The starting design is a nanobody (VHH) modelled against an Smr domain-containing protein from Gammaproteobacteria. It sits with its CDR3 loop along a target strand and against the neighboring helix, while CDR2 meets the same strand.

Target sequence, possibly one domain of the protein: MPLLNEDGPTRYARDDVSTYEVKRLRRGVYVPDVFLDMHGMTQQEAKRELGAMIAYCIKNEISCACVQHGIGKHILKQKAPLWLAQHPDVMAFHQAPLEFGGDGALLVLLSIPEK

Starting nanobody: QVQLVESGGGLVQAGGSLRLSCAVSGRTFSRISIGWFRQAPGKEREFVAGIAGSNGAVYVADSAKGRFTISRDNAKNSVYLQMDSLKPEDTALYYCAADVGLPNVTARAPSTYDYWGQGTQVTVSS

This is the structural model for those sequences.
């Protein structure tokens, strides 16, 4: 069952990740260094691009990314959280602060391998 | 191989405007994401603005929001940085950089960009 909260902003923490990290995402403690805009993509394209973005971030030791999916009943707003929650390297995510797209975007915290 | 050539720099009075151009060659332009960076003496290279290749999404650094606009012209294989309301603090060597790995991603970190131009100097006098 997804851990996503339907009553408020989209949010998630992997089972081994403190919900305090979600609070940090909400408060803007993590500033994204990578931006992906999925507007206009098919579901197949968006799922592929999300995976590629995560691999790119991990390769470059980037722990926070911002993903724009759109607002309202946009299908990617519904699907992207589900795909992200299934990815083992996604630690947490939360609806982005307004400066990074608000209700149309997610801030995503990623696991960076230790050296 | 990608080649980048910046132009449009110069000396301008505070409050003035400049338009920087970045001409891109060597690969399919629509699959290349472009970032503008700047470096003042003694400082690290900092992100100014970026534009994604495929969908043209733009991201502008907080220090430049409301003053700088980034755009692309696919017919001329060029990216532009329109700089308005210039301040002495904007004085720097401005570089365009290309990321050929992911056409829909824009990054703020210089280390993720594969190709760099030689830079164009912008000097803003008080």

Residues are numbered sequentially along each chain, not by an antibody scheme. In CDR3, T106 and R108 form backbone-to-backbone hydrogen bonds with target F35 and D33, respectively. R108 also hydrogen-bonds to the target backbone at P32, makes a salt bridge with D33 and lies against F35. Binder D99, L102, V105 and T112 gather around Y56 on the target helix, and binder N104 meets target M41. In CDR2, N55 and A57 engage target D37, and Y59 rests on target F35.

All effects described here are calculated at the interfaces of predicted structures, and neither structures nor outcomes are measured. Each variant is built on and compared with the current lead, the best design up to that point.

T112H is computed to be unfavorable relative to the starting design. The CDR3 threonine hydrogen-bonds to target Y56 and fits against both Y56 and N60 on the helix. Histidine keeps the Y56 interactions but gives up N60. Binder D99 also loses its hydrogen bond to that tyrosine, and binder V105 its contact with it, suggesting that the larger ring disturbs its neighbors. Threonine stays.

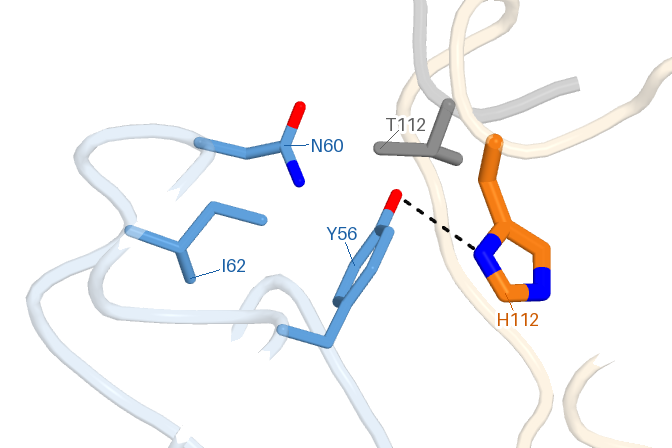
T112H beside target Y56, N60 and I62, with the old side chain in gray, the new one in orange and target residues in blue. The close-ups each come from a single predicted structure, whose polar contacts are dashed; some don't hold up in repeat predictions, and the text doesn't count them.

V58T+V105I is predicted to be advantageous. Position 58 in CDR2 makes no consistent target contact as either residue. At 105 in CDR3, valine touches target L36 and Y56, and isoleucine extends this to V34. An extra carbon plausibly fills the hydrophobic space between strand and helix more fully, although the effects of the two mutations cannot be separated. Both are carried forward in the current lead.

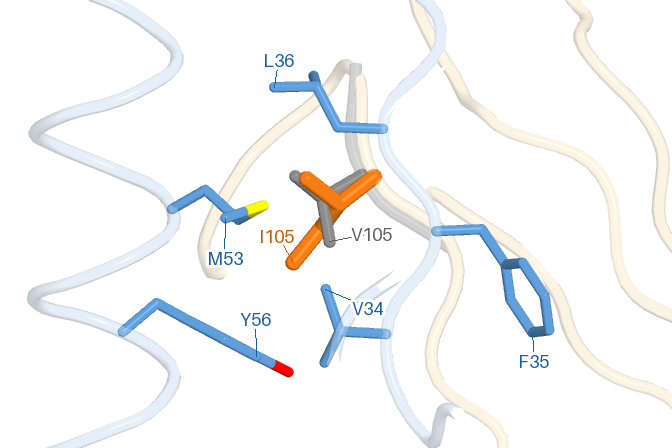
V105I among target V34, F35, L36, M53 and Y56.

A107S is superior to the current lead by the score. The CDR3 alanine only grazes target D33, V34 and Y56, and serine remains similarly peripheral while also brushing I62. A small hydroxyl may suit this partly polar setting, but no new hydrogen bond to the target appears, and the contacts do not clearly explain the gain. The current lead now includes A107S.

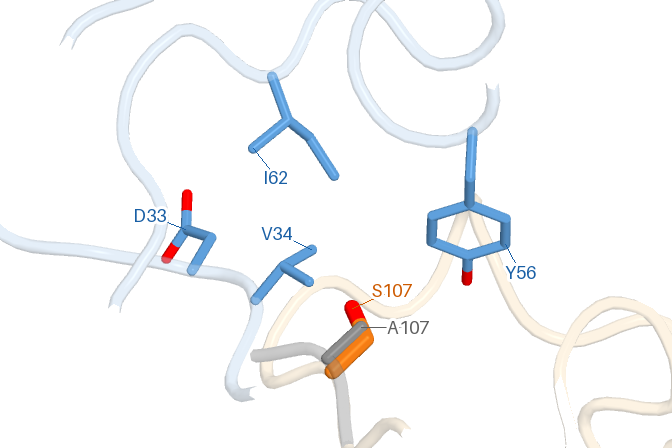
A107S near target D33, V34, Y56 and I62.

The CDR3 pair L102H+N104G is predicted to be damaging. In the current lead, L102 lies against target A52 and Y56, while N104 contacts target M41 and hydrogen-bonds to E49. Histidine retains only Y56, and glycine merely skims the target strand. Binder I105 also shifts from target V34 and L36 toward M53. Poorer hydrophobic packing or a looser loop could be responsible, and neither mutation is kept.

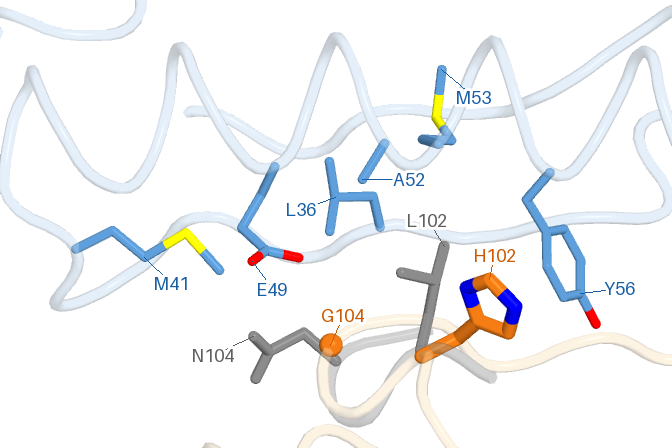
L102H+N104G with target M41, E49, A52 and Y56.

For A57Y+T106D, the computed effect is strongly unfavorable. Beforehand, binder A57 sits against target D37 and binder T106 pairs with the backbone of target F35. The variant cannot be placed reliably on the target, so its contacts are unknown. Tyrosine may crowd CDR2, or aspartate may be repelled by a target segment already carrying D33 and D37. The pair is discarded.

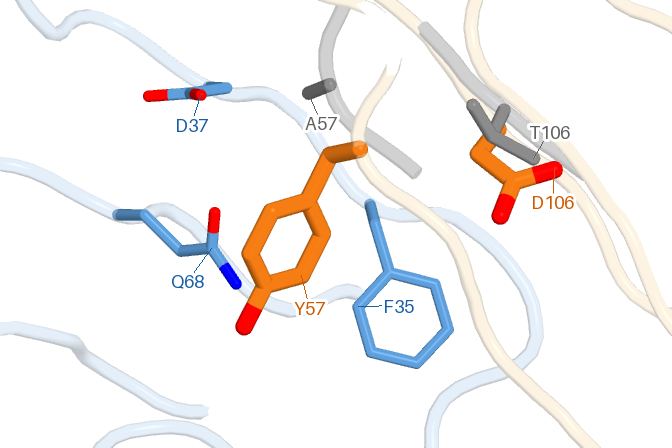
A57Y+T106D with target F35, D37 and Q68.

D99Y is inferior by the score. The CDR3 aspartate of the current lead both touches and hydrogen-bonds to target Y56. The new tyrosine preserves the contact without the bond, and binder T112 loses its own hydrogen bond to the same residue. Aromatic bulk seems a poor substitute for this polar network, and the binder keeps D99.

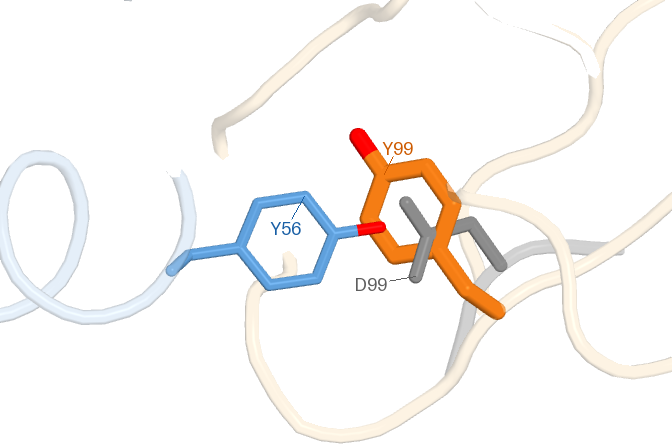
D99Y next to target Y56.

N104P is predicted to be severely damaging. Asparagine contacts target M41 and hydrogen-bonds to E49, whereas proline leans on target L36 and E49 without that bond, and binder I105 picks up target M53. Proline restricts the backbone and lacks an amide hydrogen, so it may distort CDR3 just ahead of the stretch that pairs with the target strand. The current lead is unchanged.

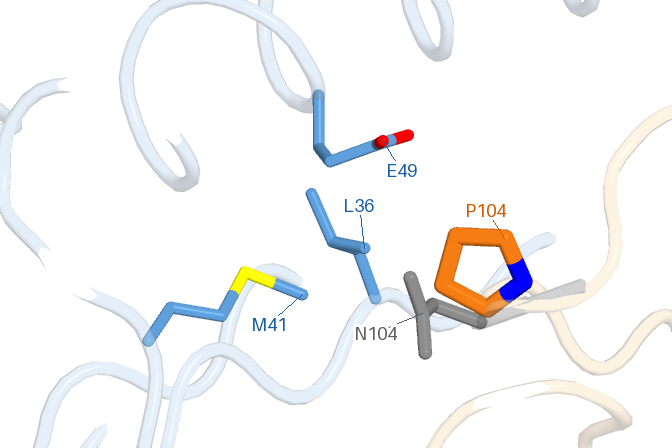
N104P near target L36, M41 and E49.

T106F is computed to be highly unfavorable. The backbone hydrogen bond with target F35 survives, and the new ring adds side-chain packing against that residue, but neighboring binder I105 loses target V34. One reading is that accommodating the ring pulls the loop out of its close fit, so that an added contact comes at a net cost. The mutation is dropped.

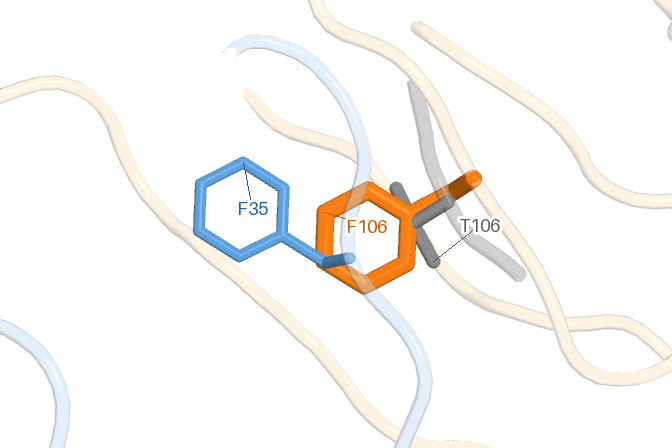
T106F beside target F35.

With R108N, the design is far inferior by the score. Asparagine preserves the arginine's hydrogen bonds to the target backbone at P32 and D33. It loses the salt bridge with D33 and the packing against F35, resting on D33 instead, while binder I105 gains target M53. The backbone bonds appear insufficient without arginine's combination of reach and positive charge. Arginine is retained.

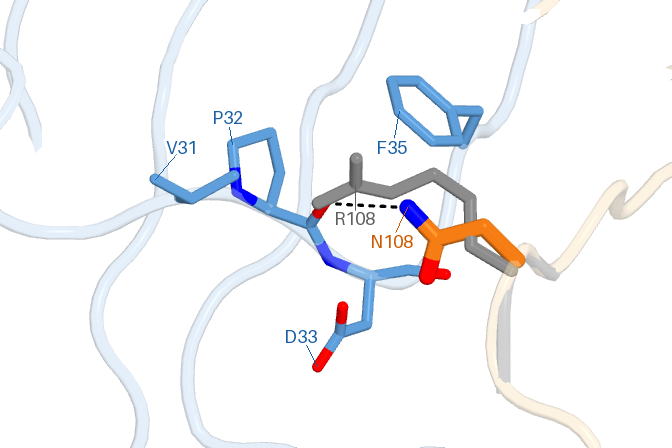
R108N with target V31, P32, D33 and F35.

Y59M is predicted to be tolerated, with essentially no net change. Methionine lies against target F35 as the CDR2 tyrosine does, suggesting that this contact needs no aromatic ring. Elsewhere, binder A109 gains target D33 and binder T112 gains target I62, while the salt bridge from binder R108 disappears. These shifts may offset one another, or that bridge may be only part of what arginine contributes. The current lead keeps Y59.

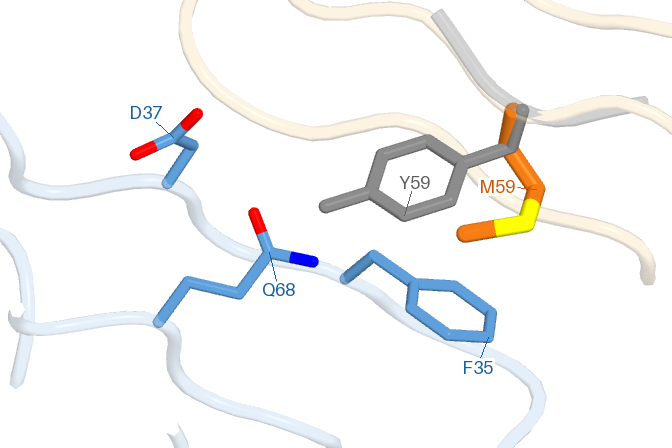
Y59M near target F35, D37 and Q68.

R108D is computed to be very unfavorable. The arginine engages target P32, D33 and F35, but with aspartate the prediction yields no dependable binding arrangement. A short acidic side chain would probably lose the packing against target F35 and bring negative charge toward D33, although there are no reliable new contacts to confirm this. The variant is set aside.

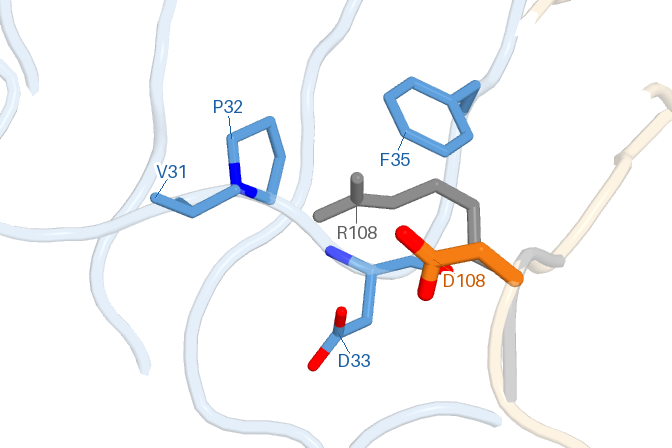
R108D with target V31, P32, D33 and F35.

N104F is about level with the current lead by the score. Phenylalanine maintains the contact with target M41 and replaces the hydrogen bond to E49 with packing against it. That bond therefore seems replaceable, which supports backbone restriction as the reason for proline's cost here. The mutation is not adopted.

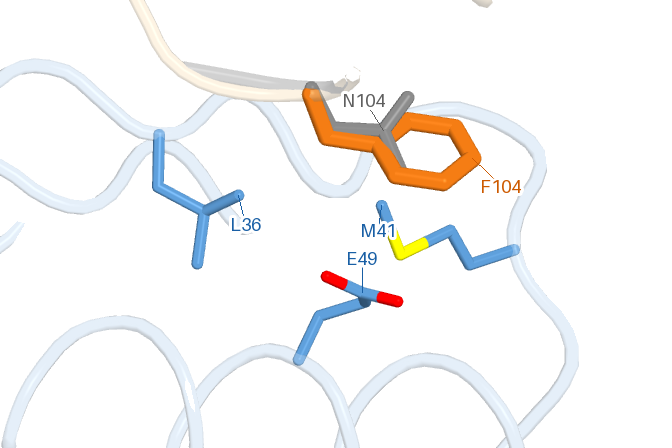
N104F beside target L36, M41 and E49.

T106V is computed to be favorable. Both residues make the same backbone hydrogen bond with target F35, so the contacts alone do not account for the difference. Valine has nearly the shape of threonine, with a methyl in place of the hydroxyl. A compact, β-branched, nonpolar residue may support the extended backbone beside target F35 without the bulk of phenylalanine. T106V joins the current lead.

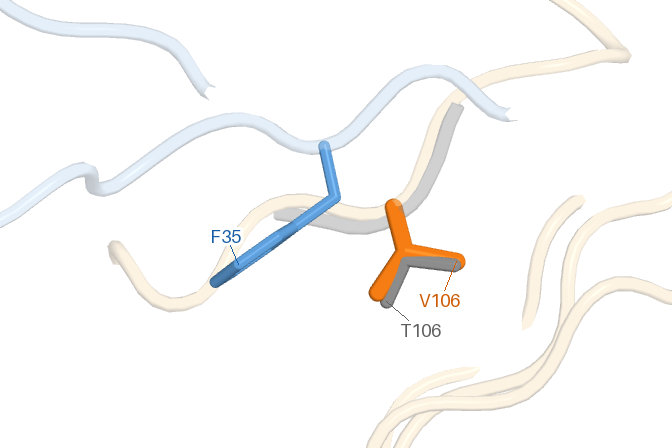
T106V beside target F35.

N104Q is predicted to be neutral. In the updated lead, asparagine lies against target M41 and E49 and hydrogen-bonds to E49, and the longer amide reproduces all of this. Binder L102 gains target M53 and binder I105 gains target F35, but these additions bring no clear benefit. Asparagine remains.

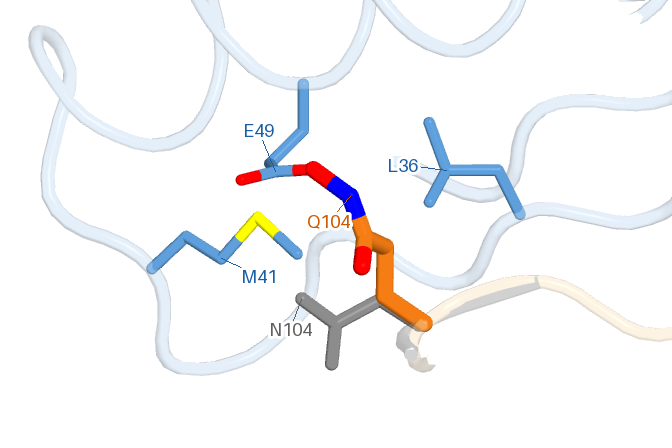
N104Q near target L36, M41 and E49.

The combination D99Q+V106F is far inferior by the score. Glutamine keeps the aspartate's hydrogen bond to target Y56 but not its packing, and binder T112 loses its bond to that tyrosine. Phenylalanine, like valine, pairs with the backbone of target F35. The earlier T106F result makes the ring a likely contributor, though the disturbance around target Y56 may add to the loss. Neither mutation is carried forward.

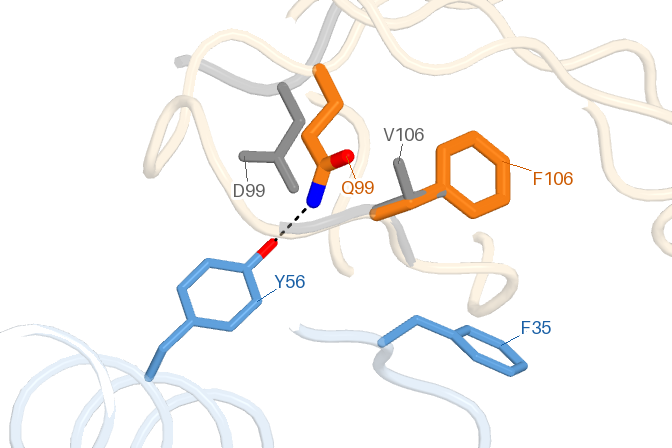
D99Q+V106F with target F35 and Y56.

N104F, now made in the lead containing V106, is predicted to be tolerated without appreciable gain. The ring covers target M41 and E49 as asparagine does, lacking only the hydrogen bond to E49. Agreement between the two backgrounds suggests that packing can stand in for polar bonding at this position. The current lead stands.

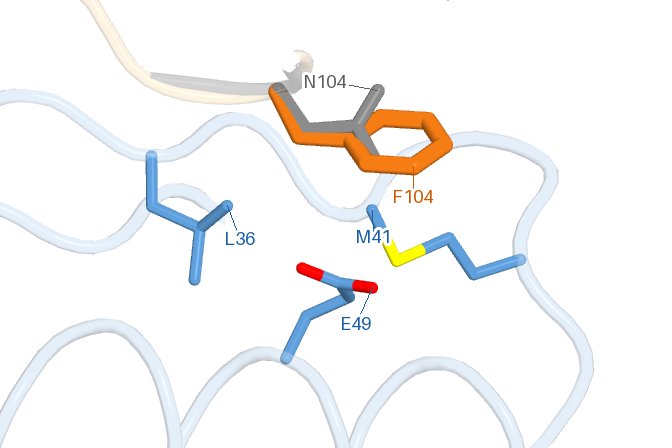
N104F with target L36, M41 and E49.

L102G+R108E is predicted to be strongly damaging. Glycine gives up leucine's packing against target A52 and Y56, leaving only a faint contact with the tyrosine. Glutamate keeps the backbone bond with target D33 and the contact with F35, but loses the bond to P32 and turns the salt bridge into a close approach of like charges. Binder I105 also trades target L36 for M53. Repulsion and lost hydrophobic surface could both contribute, and the pair is rejected.

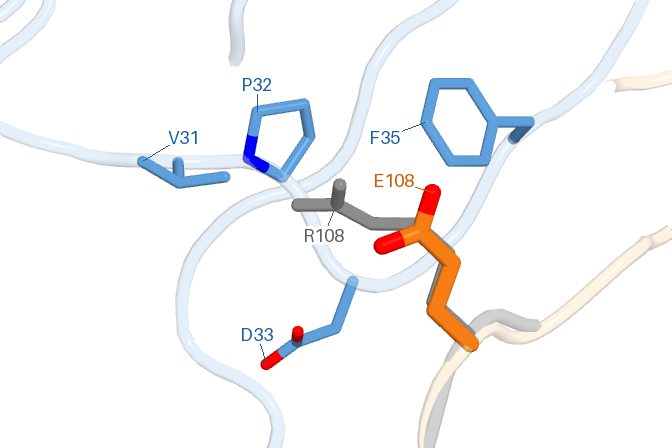
R108E near target V31, P32, D33 and F35.

The best design overall is V58T+V105I+T106V+A107S. It is far superior to the starting design by the score, and its interface is predicted with confidence.

Final nanobody: QVQLVESGGGLVQAGGSLRLSCAVSGRTFSRISIGWFRQAPGKEREFVAGIAGSNGATYVADSAKGRFTISRDNAKNSVYLQMDSLKPEDTALYYCAADVGLPNIVSRAPSTYDYWGQGTQVTVSS

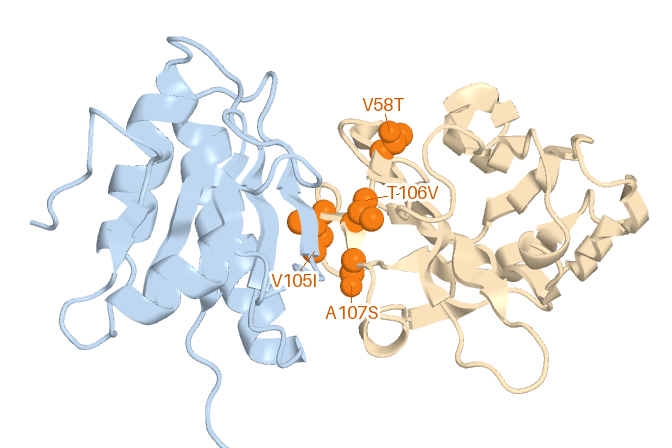
The whole final complex, with the target in pale blue, the binder in pale orange and the side chains that differ from the start as orange spheres.

For this target, the predictions favor a CDR3 that pairs with the target backbone at D33 and F35 while surrounding Y56 on the helix. Along the paired stretch, the preferred binder residues are a compact, β-branched valine at 106, serine at 107, and arginine at 108, which offers both positive charge to target D33 and a long side chain to F35. Hydrophobic packing comes from binder L102 against target A52 and Y56, and from binder I105 against target V34, L36 and Y56, although both positions are varied only alongside another mutation. The short polar side chains of binder D99 and T112 are favored as hydrogen-bonding partners for target Y56.

There is more freedom at binder position 104, which accepts asparagine, glutamine or phenylalanine, and at 59, where tyrosine or methionine can cover target F35. The predictions argue against proline at binder position 104, bulky rings at 99, 106 or 112, and short or acidic replacements at 108. They favor modest changes that preserve the neighboring contacts along the target strand and around its Y56.